Scientist: The target is an internalin-like protein from Treponema pedis, possibly just one domain: MQGCTALTYLYCGNNQLASLNVQGFTALMYLYCNNNQLNSLNVQGLTALREVGCRNNKITSLNVQDCTALEWLSCYNNKLNEEAFILLFTDLPSRSSYAIKGTCYLYREADPTEGNCTDFTLSPALQAAFNNAKAKNWKMYKFIDSVGAEI

The starting binder is a nanobody, numbered sequentially along its chain: QVQLVESGGGPVEAGGSLRLSCAASGRTDDIFIIAWFRQAPGKEREFLSVLDWVTGTTSIADSVKGRFTMSRDPAKITVYLQMNGLKPEDTAVYYCAAHPGRSLNARIIQRLADDWGQGTQVTVSS

A model of the two together, with the target as the first chain:
């Protein structure tokens, strides 16, 4: 059993995981589960969590509610639709009290394997949620090839 | 998995310069930071610099600030360590390492980096 109540990082990327349950890992600060086959990721209530890397999965639901310390998130190349992004942008914590903005990597441009929504102007609700997340002191990025571009 | 190959090491006289390269290949979309470390014989690995691949932002360790700089070439998926004013104390094997999260600090990078190169020897003669 690798788990202990003091576990602060979990790197389980580059596997064939179909699910991942990190509820109860209350000291977890860094979670990198990139390159798996996850259909969802729930990190709700992990108040110590600062960074989440979950890119290159099959995620349709990403729950970051009450992750009050979250400052970095990479979720590109998943299956997050308009509604999933509205929830994500709503649930991102405010970093308005911090000088250093939060950072999100949301999708790869012109990549046929990208399953995420790539247009945050699709509806007034999505556009408002996106703009509100930026107002909470978050920088939003897309990828063009291997280079990030702010949106 | 990311494969990292360092090059550009070799012998150099004190006061001289070298430019090390770290070329990345394989699953390079997992790269978010690349860092340089060095290890002299009988010593612990020492952090030198880190580059945030996405933004190009770099941070250099105080011990080499002003002499070493780090840069990248996105087209070649390569980072460089430019080393000027080399001293015999800089003699070491130089390693690059990659980590798929954001750069935090030297101790975290060393613990969380999951891909390392084989190293390139730098030998500075007096």
């Amino acid at each position: 059993m690798q788990g202990c109540t003091a576990l602060t990082y979990l790197y389980c990327g580059n596997n064939q995981l179909a699910s991942l349950n990190v509820q109860g890992f209350t000291a977890l600060m860094y979670l990198y589960c990139n390159n798996n086959q996850l259909n969802s990721l729930n990190v709700q209530g992990l108040t110590a969590l600062r960074e989440v890397g979950c890119r290159n999965n099959k995620i349709t639901s990403l729950n970051v509610q009450d992750c009050t310390a979250l400052e970095w998130l990479s979720c590109y190349n998943n299956k997050l639709n308009e509604e999933a992004f509205i929830l994500l942008f709503t649930d991102l914590p405010s970093r308005s009290s911090y000088a250093i903005k939060g950072t999100c990597y949301l999708y790869r441009e012109a990549d046929p394997t990208e399953g995420n929504c790539t247009d945050f102007t699709l509806s007034p609700a999505l556009q408002a949620a996106f703009n509100n997340a930026k107002a909470k002191n978050w920088k939003m990025y897309k990828f063009i090839d291997s280079v990030g571009a702010e949106i | 998995q990311v494969q990292l190959v360092e090059s550009g090491g070799g012998p150099v006289e004190a006061g001289g310069s070298l430019r090390l390269s770290c070329a990345a290949s394989g699953r390079t979309d997992d790269i978010f930071i690349i860092a340089w470390f060095r290890q002299a014989p009988g010593k612990e690995r020492e952090f030198l610099s880190v580059l945030d691949w996405v933004t190009g932002t770099t941070s250099i360790a105080d011990s080499v600030k002003g002499r070493f700089t780090m840069s990248r070439d996105p087209a070649k998926i390569t980072v460089y360590l430019q080393m000027n004013g080399l001293k015999p104390e800089d003699t070491a094997v130089y390693y690059c390492a990659a980590h798929p999260g954001r750069s935090l600090n030297a101790r975290i990078i060393q613990r969380l980096a999951d891909d390392w190169g084989q190293g390139t020897q730098v030998t500075v003669s007096s």

How does it sit?

Colleague: The prediction doesn't settle on a placement. All structures and binding effects here are computed, not measured, and could be mistaken. Each mutant is built on the best design so far and compared with it.

Scientist: Should glycine 101 to tryptophan with arginine 102 to isoleucine, in the nanobody's CDR3, be avoided?

Colleague: Yes, predicted binding drops. Both swaps add hydrophobic side chains, but neither version has a dependable placement, so contacts can't explain it. The starting design stays.

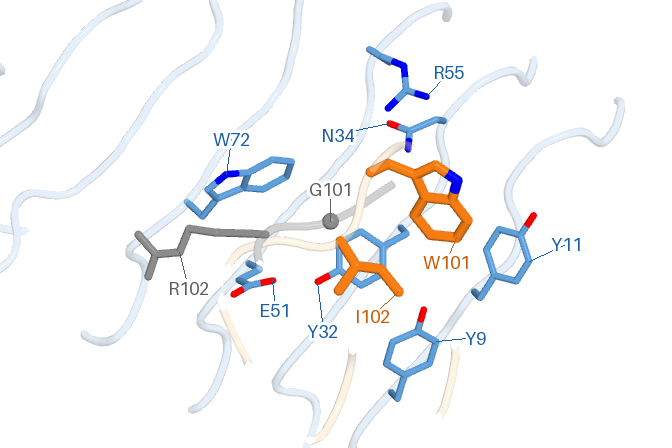
Glycine 101 to tryptophan and arginine 102 to isoleucine near the target's Tyr32, Glu51 and Trp72, with old side chains gray, new ones orange and target residues blue. Each close-up shows one of several predicted models, with close polar atoms joined by dashes; the text counts only contacts that most of the models share.

Scientist: Would aspartate 114 to glutamine, also in CDR3, tighten or loosen the grip?

Colleague: Tighten it, the prediction says. The nanobody now finds a defined position, with Gln114 against the target's Tyr11. A neutral amide may suit that aromatic surface better than a charge. The swap carries forward.

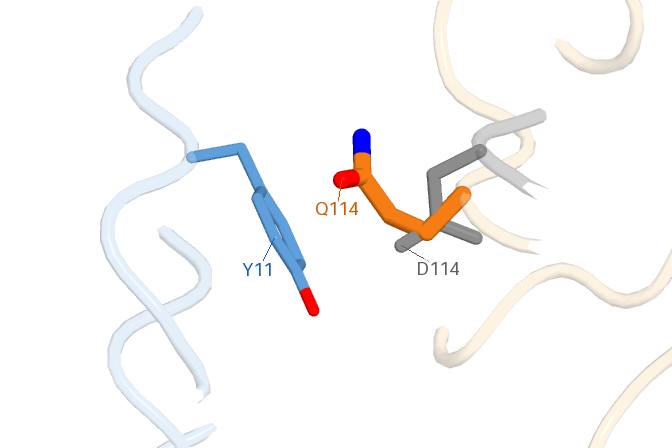
Aspartate 114 to glutamine beside the target's Tyr11.

Scientist: Before I put aspartate 29 to arginine on the order sheet, does it hurt binding?

Colleague: Yes, predicted binding suffers. In CDR1, Asp29 hydrogen-bonds to the target's Asn56 and makes a backbone hydrogen bond to its Tyr76. With arginine, the placement turns uncertain. The target's Arg108 is nearby, so a small acid plausibly fits better here. Asp29 stays.

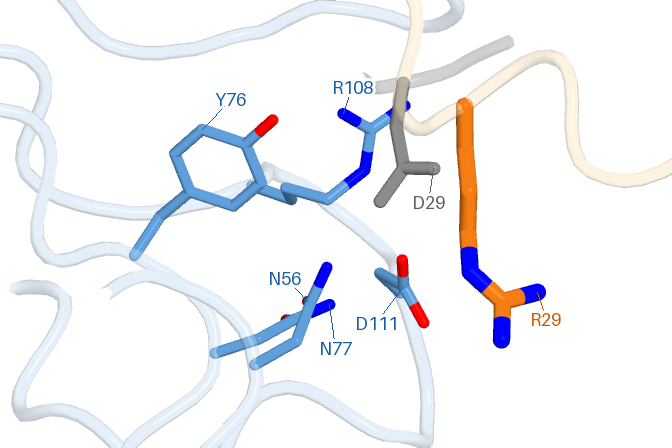
Aspartate 29 to arginine near the target's Asn56, Tyr76 and Arg108.

Scientist: Is arginine 102 to glycine predicted to strengthen or weaken binding?

Colleague: Predicted to strengthen it, so it's kept. Arg102 forms a salt bridge with the target's Glu71, lies against its Trp72 and makes a backbone hydrogen bond to its Glu51. Glycine retains only the backbone bond. The lost contacts don't explain a gain, but perhaps the loop settles more easily without a side chain there.

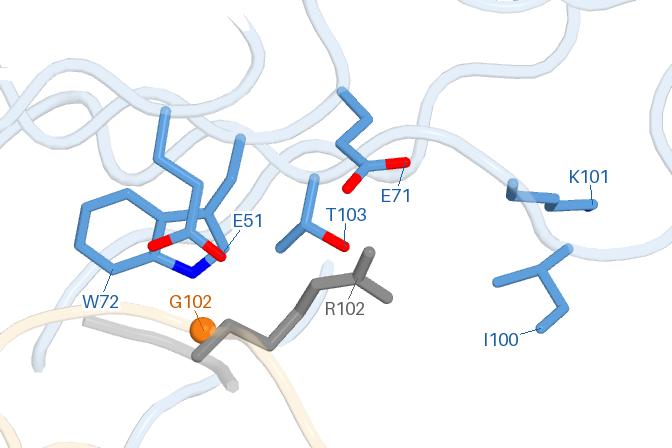
Arginine 102 to glycine near the target's Glu51, Glu71 and Trp72.

Scientist: Should I avoid phenylalanine 32 to methionine in CDR1, together with histidine 99 to phenylalanine in CDR3?

Colleague: No, the pair boosts predicted binding. Met32 keeps phenylalanine's contacts with the target's Arg55, Trp72, Tyr76 and Phe143, though not its Tyr105. Phe99 rests on the target's Tyr32, as histidine does. Flexible methionine may fit the aromatic cluster better, or the less polar ring at 99 may help. I can't separate them, and both carry forward.

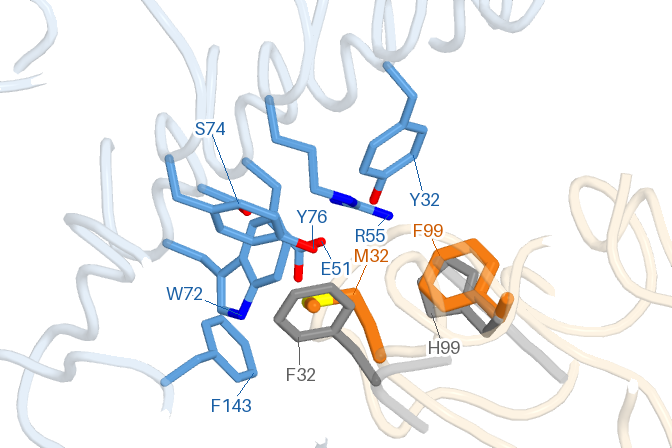
Phenylalanine 32 to methionine and histidine 99 to phenylalanine among the target's Tyr32, Arg55, Trp72, Tyr76 and Phe143.

Scientist: Would valine 54 to alanine in CDR2, plus proline 100 to valine in CDR3, tighten or loosen the hold?

Colleague: It's expected to tighten. Like valine, Ala54 meets the target's Tyr105 and Phe143 and bonds backbone to backbone with its Gly148. Val100 keeps proline's contacts with the target's Tyr11 and Tyr32 but loses a backbone hydrogen bond to its Arg55.

Meanwhile the nanobody's Arg27 and Asp30 gain contacts with the target's Asn14, and Asp29 gains a backbone bond to that Arg55. This suggests CDR1 reseats, though either swap could be responsible. Both are kept.

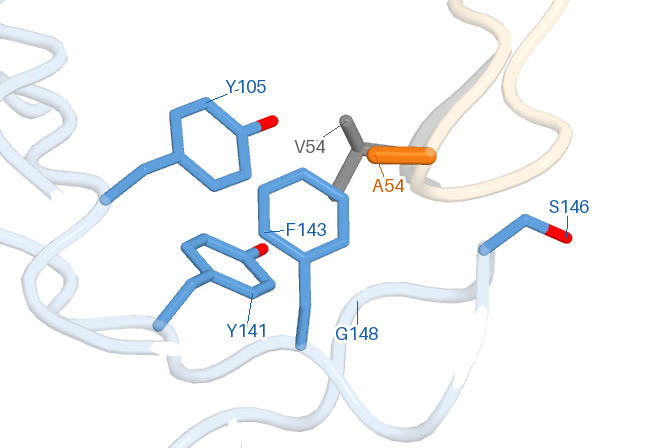
Valine 54 to alanine near the target's Tyr105, Phe143 and Gly148.

Scientist: Before I order aspartate 30 to proline with glycine 101 to leucine, do they hurt binding?

Colleague: Yes, predicted binding suffers badly. Asp30 hydrogen-bonds to the target's Asn14 and Asn35 and forms a salt bridge with its Arg55. Proline's side chain can do none of that. Gly101 only grazes the target's Tyr32, Glu51 and Trp72, where leucine might crowd the loop. The mutant has no reliable placement, either swap could be to blame, and neither is kept.

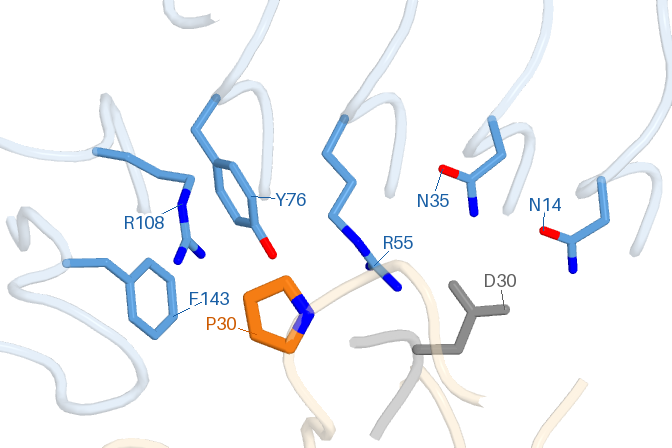
Aspartate 30 to proline, laid onto the earlier design's pose, near the target's Asn14, Asn35 and Arg55.

Scientist: Is the mutant with isoleucine 33 to valine, leucine 104 to threonine and asparagine 105 to aspartate predicted to strengthen or weaken binding?

Colleague: Predicted to strengthen it, and it becomes the best design so far. Position 33 is in CDR1 and the others are in CDR3. None touches the target consistently, before or after, so contacts don't explain the gain. An effect on loop shape is only a guess.

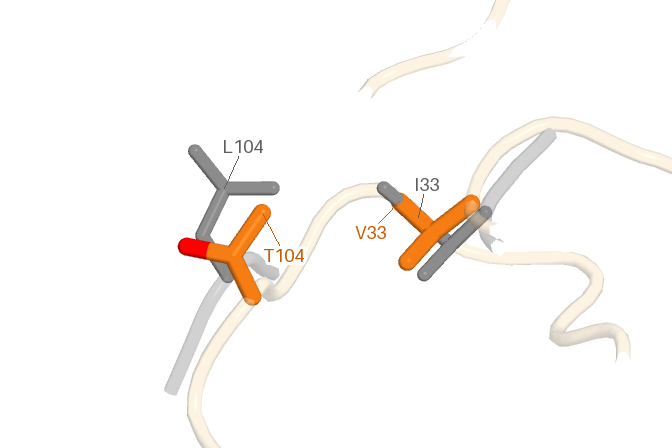
Isoleucine 33 to valine and leucine 104 to threonine, with no target residue close enough to draw.

Scientist: Should aspartate 29 to tryptophan with glutamine 114 to methionine be avoided?

Colleague: Yes, modelled binding falls, so both are dropped. By now Asp29 just brushes the target's Arg55, Asn56 and Tyr76, and Gln114 has no lasting contact. Trp29 makes a backbone hydrogen bond to that Tyr76, and Met114 reaches the target's Tyr11. The nanobody's Asp30 and Val100 gain backbone bonds to the target's Arg55, but Arg27 stops resting against its Asn35. The added contacts may come at the cost of CDR1's fit.

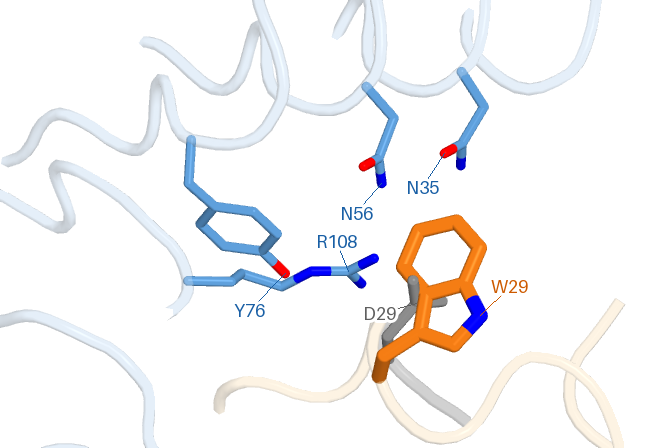
Aspartate 29 to tryptophan near the target's Asn35, Asn56, Tyr76 and Arg108.

Scientist: Would isoleucine 34 to valine, threonine 57 to serine and alanine 106 to proline tighten or loosen the grip?

Colleague: Neither, going by the prediction. They sit in CDR1, CDR2 and CDR3 respectively, and neither the old nor the new residues stay in touch with the target. The best design so far stands.

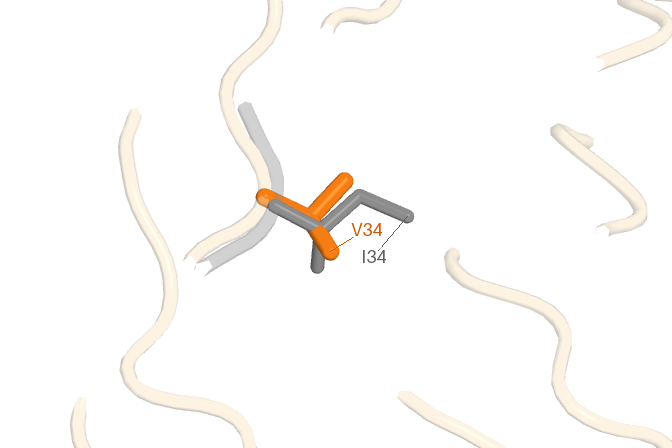
Isoleucine 34 to valine, with no target residue within drawing range.

Scientist: Before I list threonine 57 to serine on its own, does it hurt binding?

Colleague: No, it's predicted to be essentially neutral. Neither residue engages the target, so losing a methyl group probably matters little. Thr57 stays.

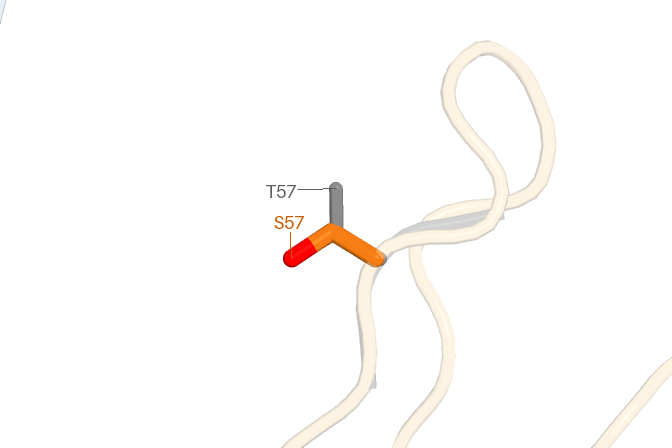
Threonine 57 to serine, with no target residue near enough to show.

Scientist: Are glycine 102 to alanine, isoleucine 108 to leucine and leucine 112 to isoleucine, all in CDR3, predicted to strengthen or weaken binding?

Colleague: Predicted to weaken it sharply. Ala102 keeps the backbone bond to the target's Glu51 and adds contact with its Trp72. Leu108 keeps isoleucine's contact with the target's Tyr30 and adds its Tyr9. At 112, leucine meets both tyrosines, while isoleucine meets only Tyr9. Shifted branching may spoil that fit, or alanine may constrain the loop. None can be singled out, and none is kept.

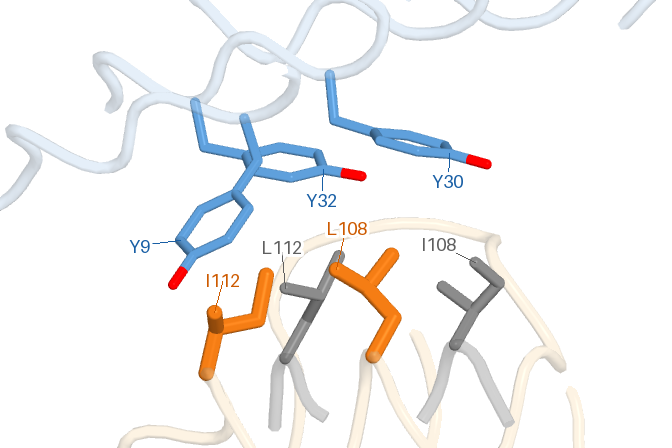
Leucine 112 to isoleucine and isoleucine 108 to leucine beside the target's Tyr9, Tyr30 and Tyr32.

Scientist: Should I avoid aspartate 29 to tyrosine with valine 100 to tryptophan?

Colleague: Yes, predicted binding drops steeply, so we leave both out. Tyr29 replaces aspartate's light contacts with a backbone bond to the target's Tyr76 and packing against its Arg108. Trp100 keeps valine's contacts and extends to the target's Gly13, Asn14 and Arg55.

The nanobody's Asp30 and Arg111 gain contacts too, but Arg27 loses its hydrogen bond to the target's Asn14, and Ala54 leaves the target's Phe143. The extra bulk may push the nanobody out of position.

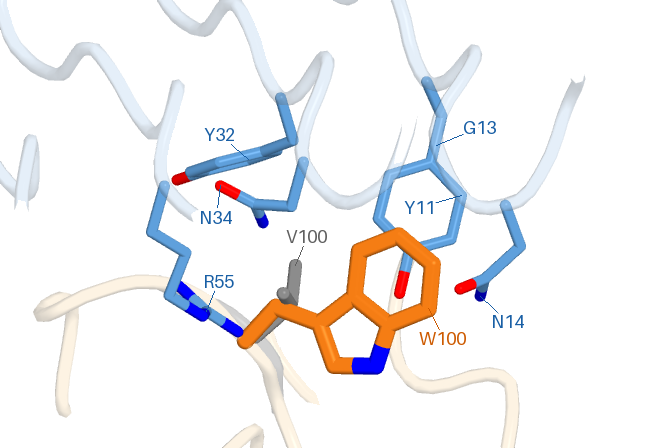
Valine 100 to tryptophan near the target's Tyr11, Gly13, Asn14, Tyr32 and Arg55.

Scientist: Would aspartate 52 to asparagine in CDR2, with glycine 102 to asparagine, tighten or loosen the hold?

Colleague: Loosen it, as modelled, so neither carries forward. Residue 52 only skims the target's Tyr105 either way. Asn102 retains the backbone bond to the target's Glu51, and both touches and hydrogen-bonds to its Trp72. However, the nanobody's Arg27 and Met32 lose their packing with the target's Asn35 and Phe143 respectively. That fits the idea that a side chain at 102 gets in the way, though losing the charge at 52 could contribute.

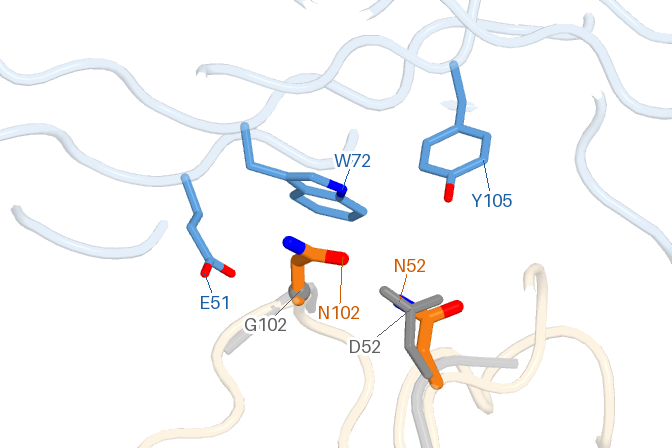
Glycine 102 to asparagine and aspartate 52 to asparagine near the target's Glu51, Trp72 and Tyr105.

Scientist: Before aspartate 30 to serine with leucine 112 to phenylalanine goes on the order sheet, does it hurt binding?

Colleague: Yes, the predicted loss is large, so it stays off. Ser30 trades the salt bridge with the target's Arg55 and the hydrogen bond to its Asn35 for a backbone bond to that arginine. Phe112 keeps the target's Tyr9 but loses its Tyr30. Elsewhere, Val100 gains a backbone bond to the target's Arg55, and Arg27 slips off its Asn35. The missing charge or the altered shape at 112 could each explain it.

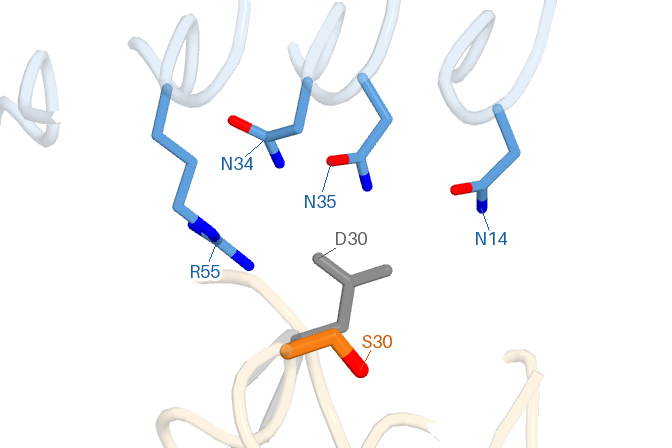
Aspartate 30 to serine near the target's Asn14, Asn35 and Arg55.

Scientist: Is arginine 27 to isoleucine, in CDR1, predicted to strengthen or weaken binding?

Colleague: Neither; predicted binding stays about the same. Arg27 hydrogen-bonds to the target's Asn14 and lies against its Asn35, while isoleucine hardly reaches either. The nanobody's Asp29 may compensate, gaining packing and a hydrogen bond with the target's Tyr76 and a salt bridge with its Arg108. Arg27 stays.

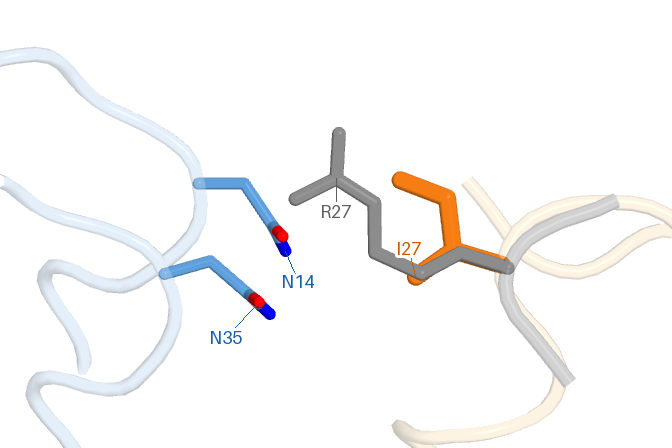
Arginine 27 to isoleucine beside the target's Asn14 and Asn35.

Scientist: Which design comes out best overall?

Colleague: The one carrying Met32, Val33, Ala54, Phe99, Val100, Gly102, Thr104, Asp105 and Gln114. It has a confidently modelled interface and is predicted to bind far better than the start: QVQLVESGGGPVEAGGSLRLSCAASGRTDDIMVIAWFRQAPGKEREFLSVLDWATGTTSIADSVKGRFTMSRDPAKITVYLQMNGLKPEDTAVYYCAAFVGGSTDARIIQRLAQDWGQGTQVTVSS

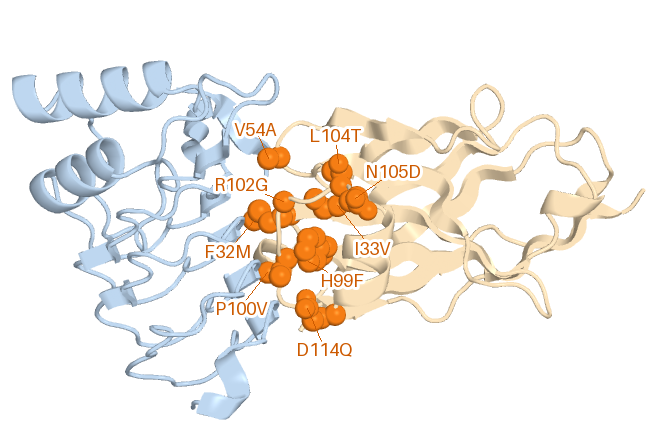
The final complex, with the target pale blue, the binder pale orange and side chains that differ from the start as orange spheres.

Scientist: So what does this target want from a binder?

Colleague: The predictions favor well-fitted hydrophobic side chains over the aromatic residues on its strands. In CDR3, Phe99 and Val100 cover the target's Tyr32, with Val100 also on its Tyr11. Ile108 and Leu112 cover its Tyr30, with Leu112 also on its Tyr9. In CDR1, Met32 meets the target's Arg55, Trp72 and Phe143. Small Ala54 meets its Tyr105 and Phe143, Thr55 its Tyr141, and framework Pro74 its Val147.

Polar contacts complete the interface. The predictions favor an acid at binder position 30, facing the target's Arg55 and Asn35. Gly102 and Ser103 make backbone bonds to the target's Glu51, with glycine favored at 102. Trp53 and Ala54 bond to the target's backbone at Ser146 and Gly148 respectively. Arg27 reaches the target's Asn14 but appears replaceable.

The predictions disfavor arginine at 29. They also argue against large rings at 29 or 100, replacing either glycine at 101 or 102, and changing Asp30 or Leu112, though those losses come from combined swaps. Above all, they favor preserving the overall fit, since several mutants add contacts and are still expected to bind less well.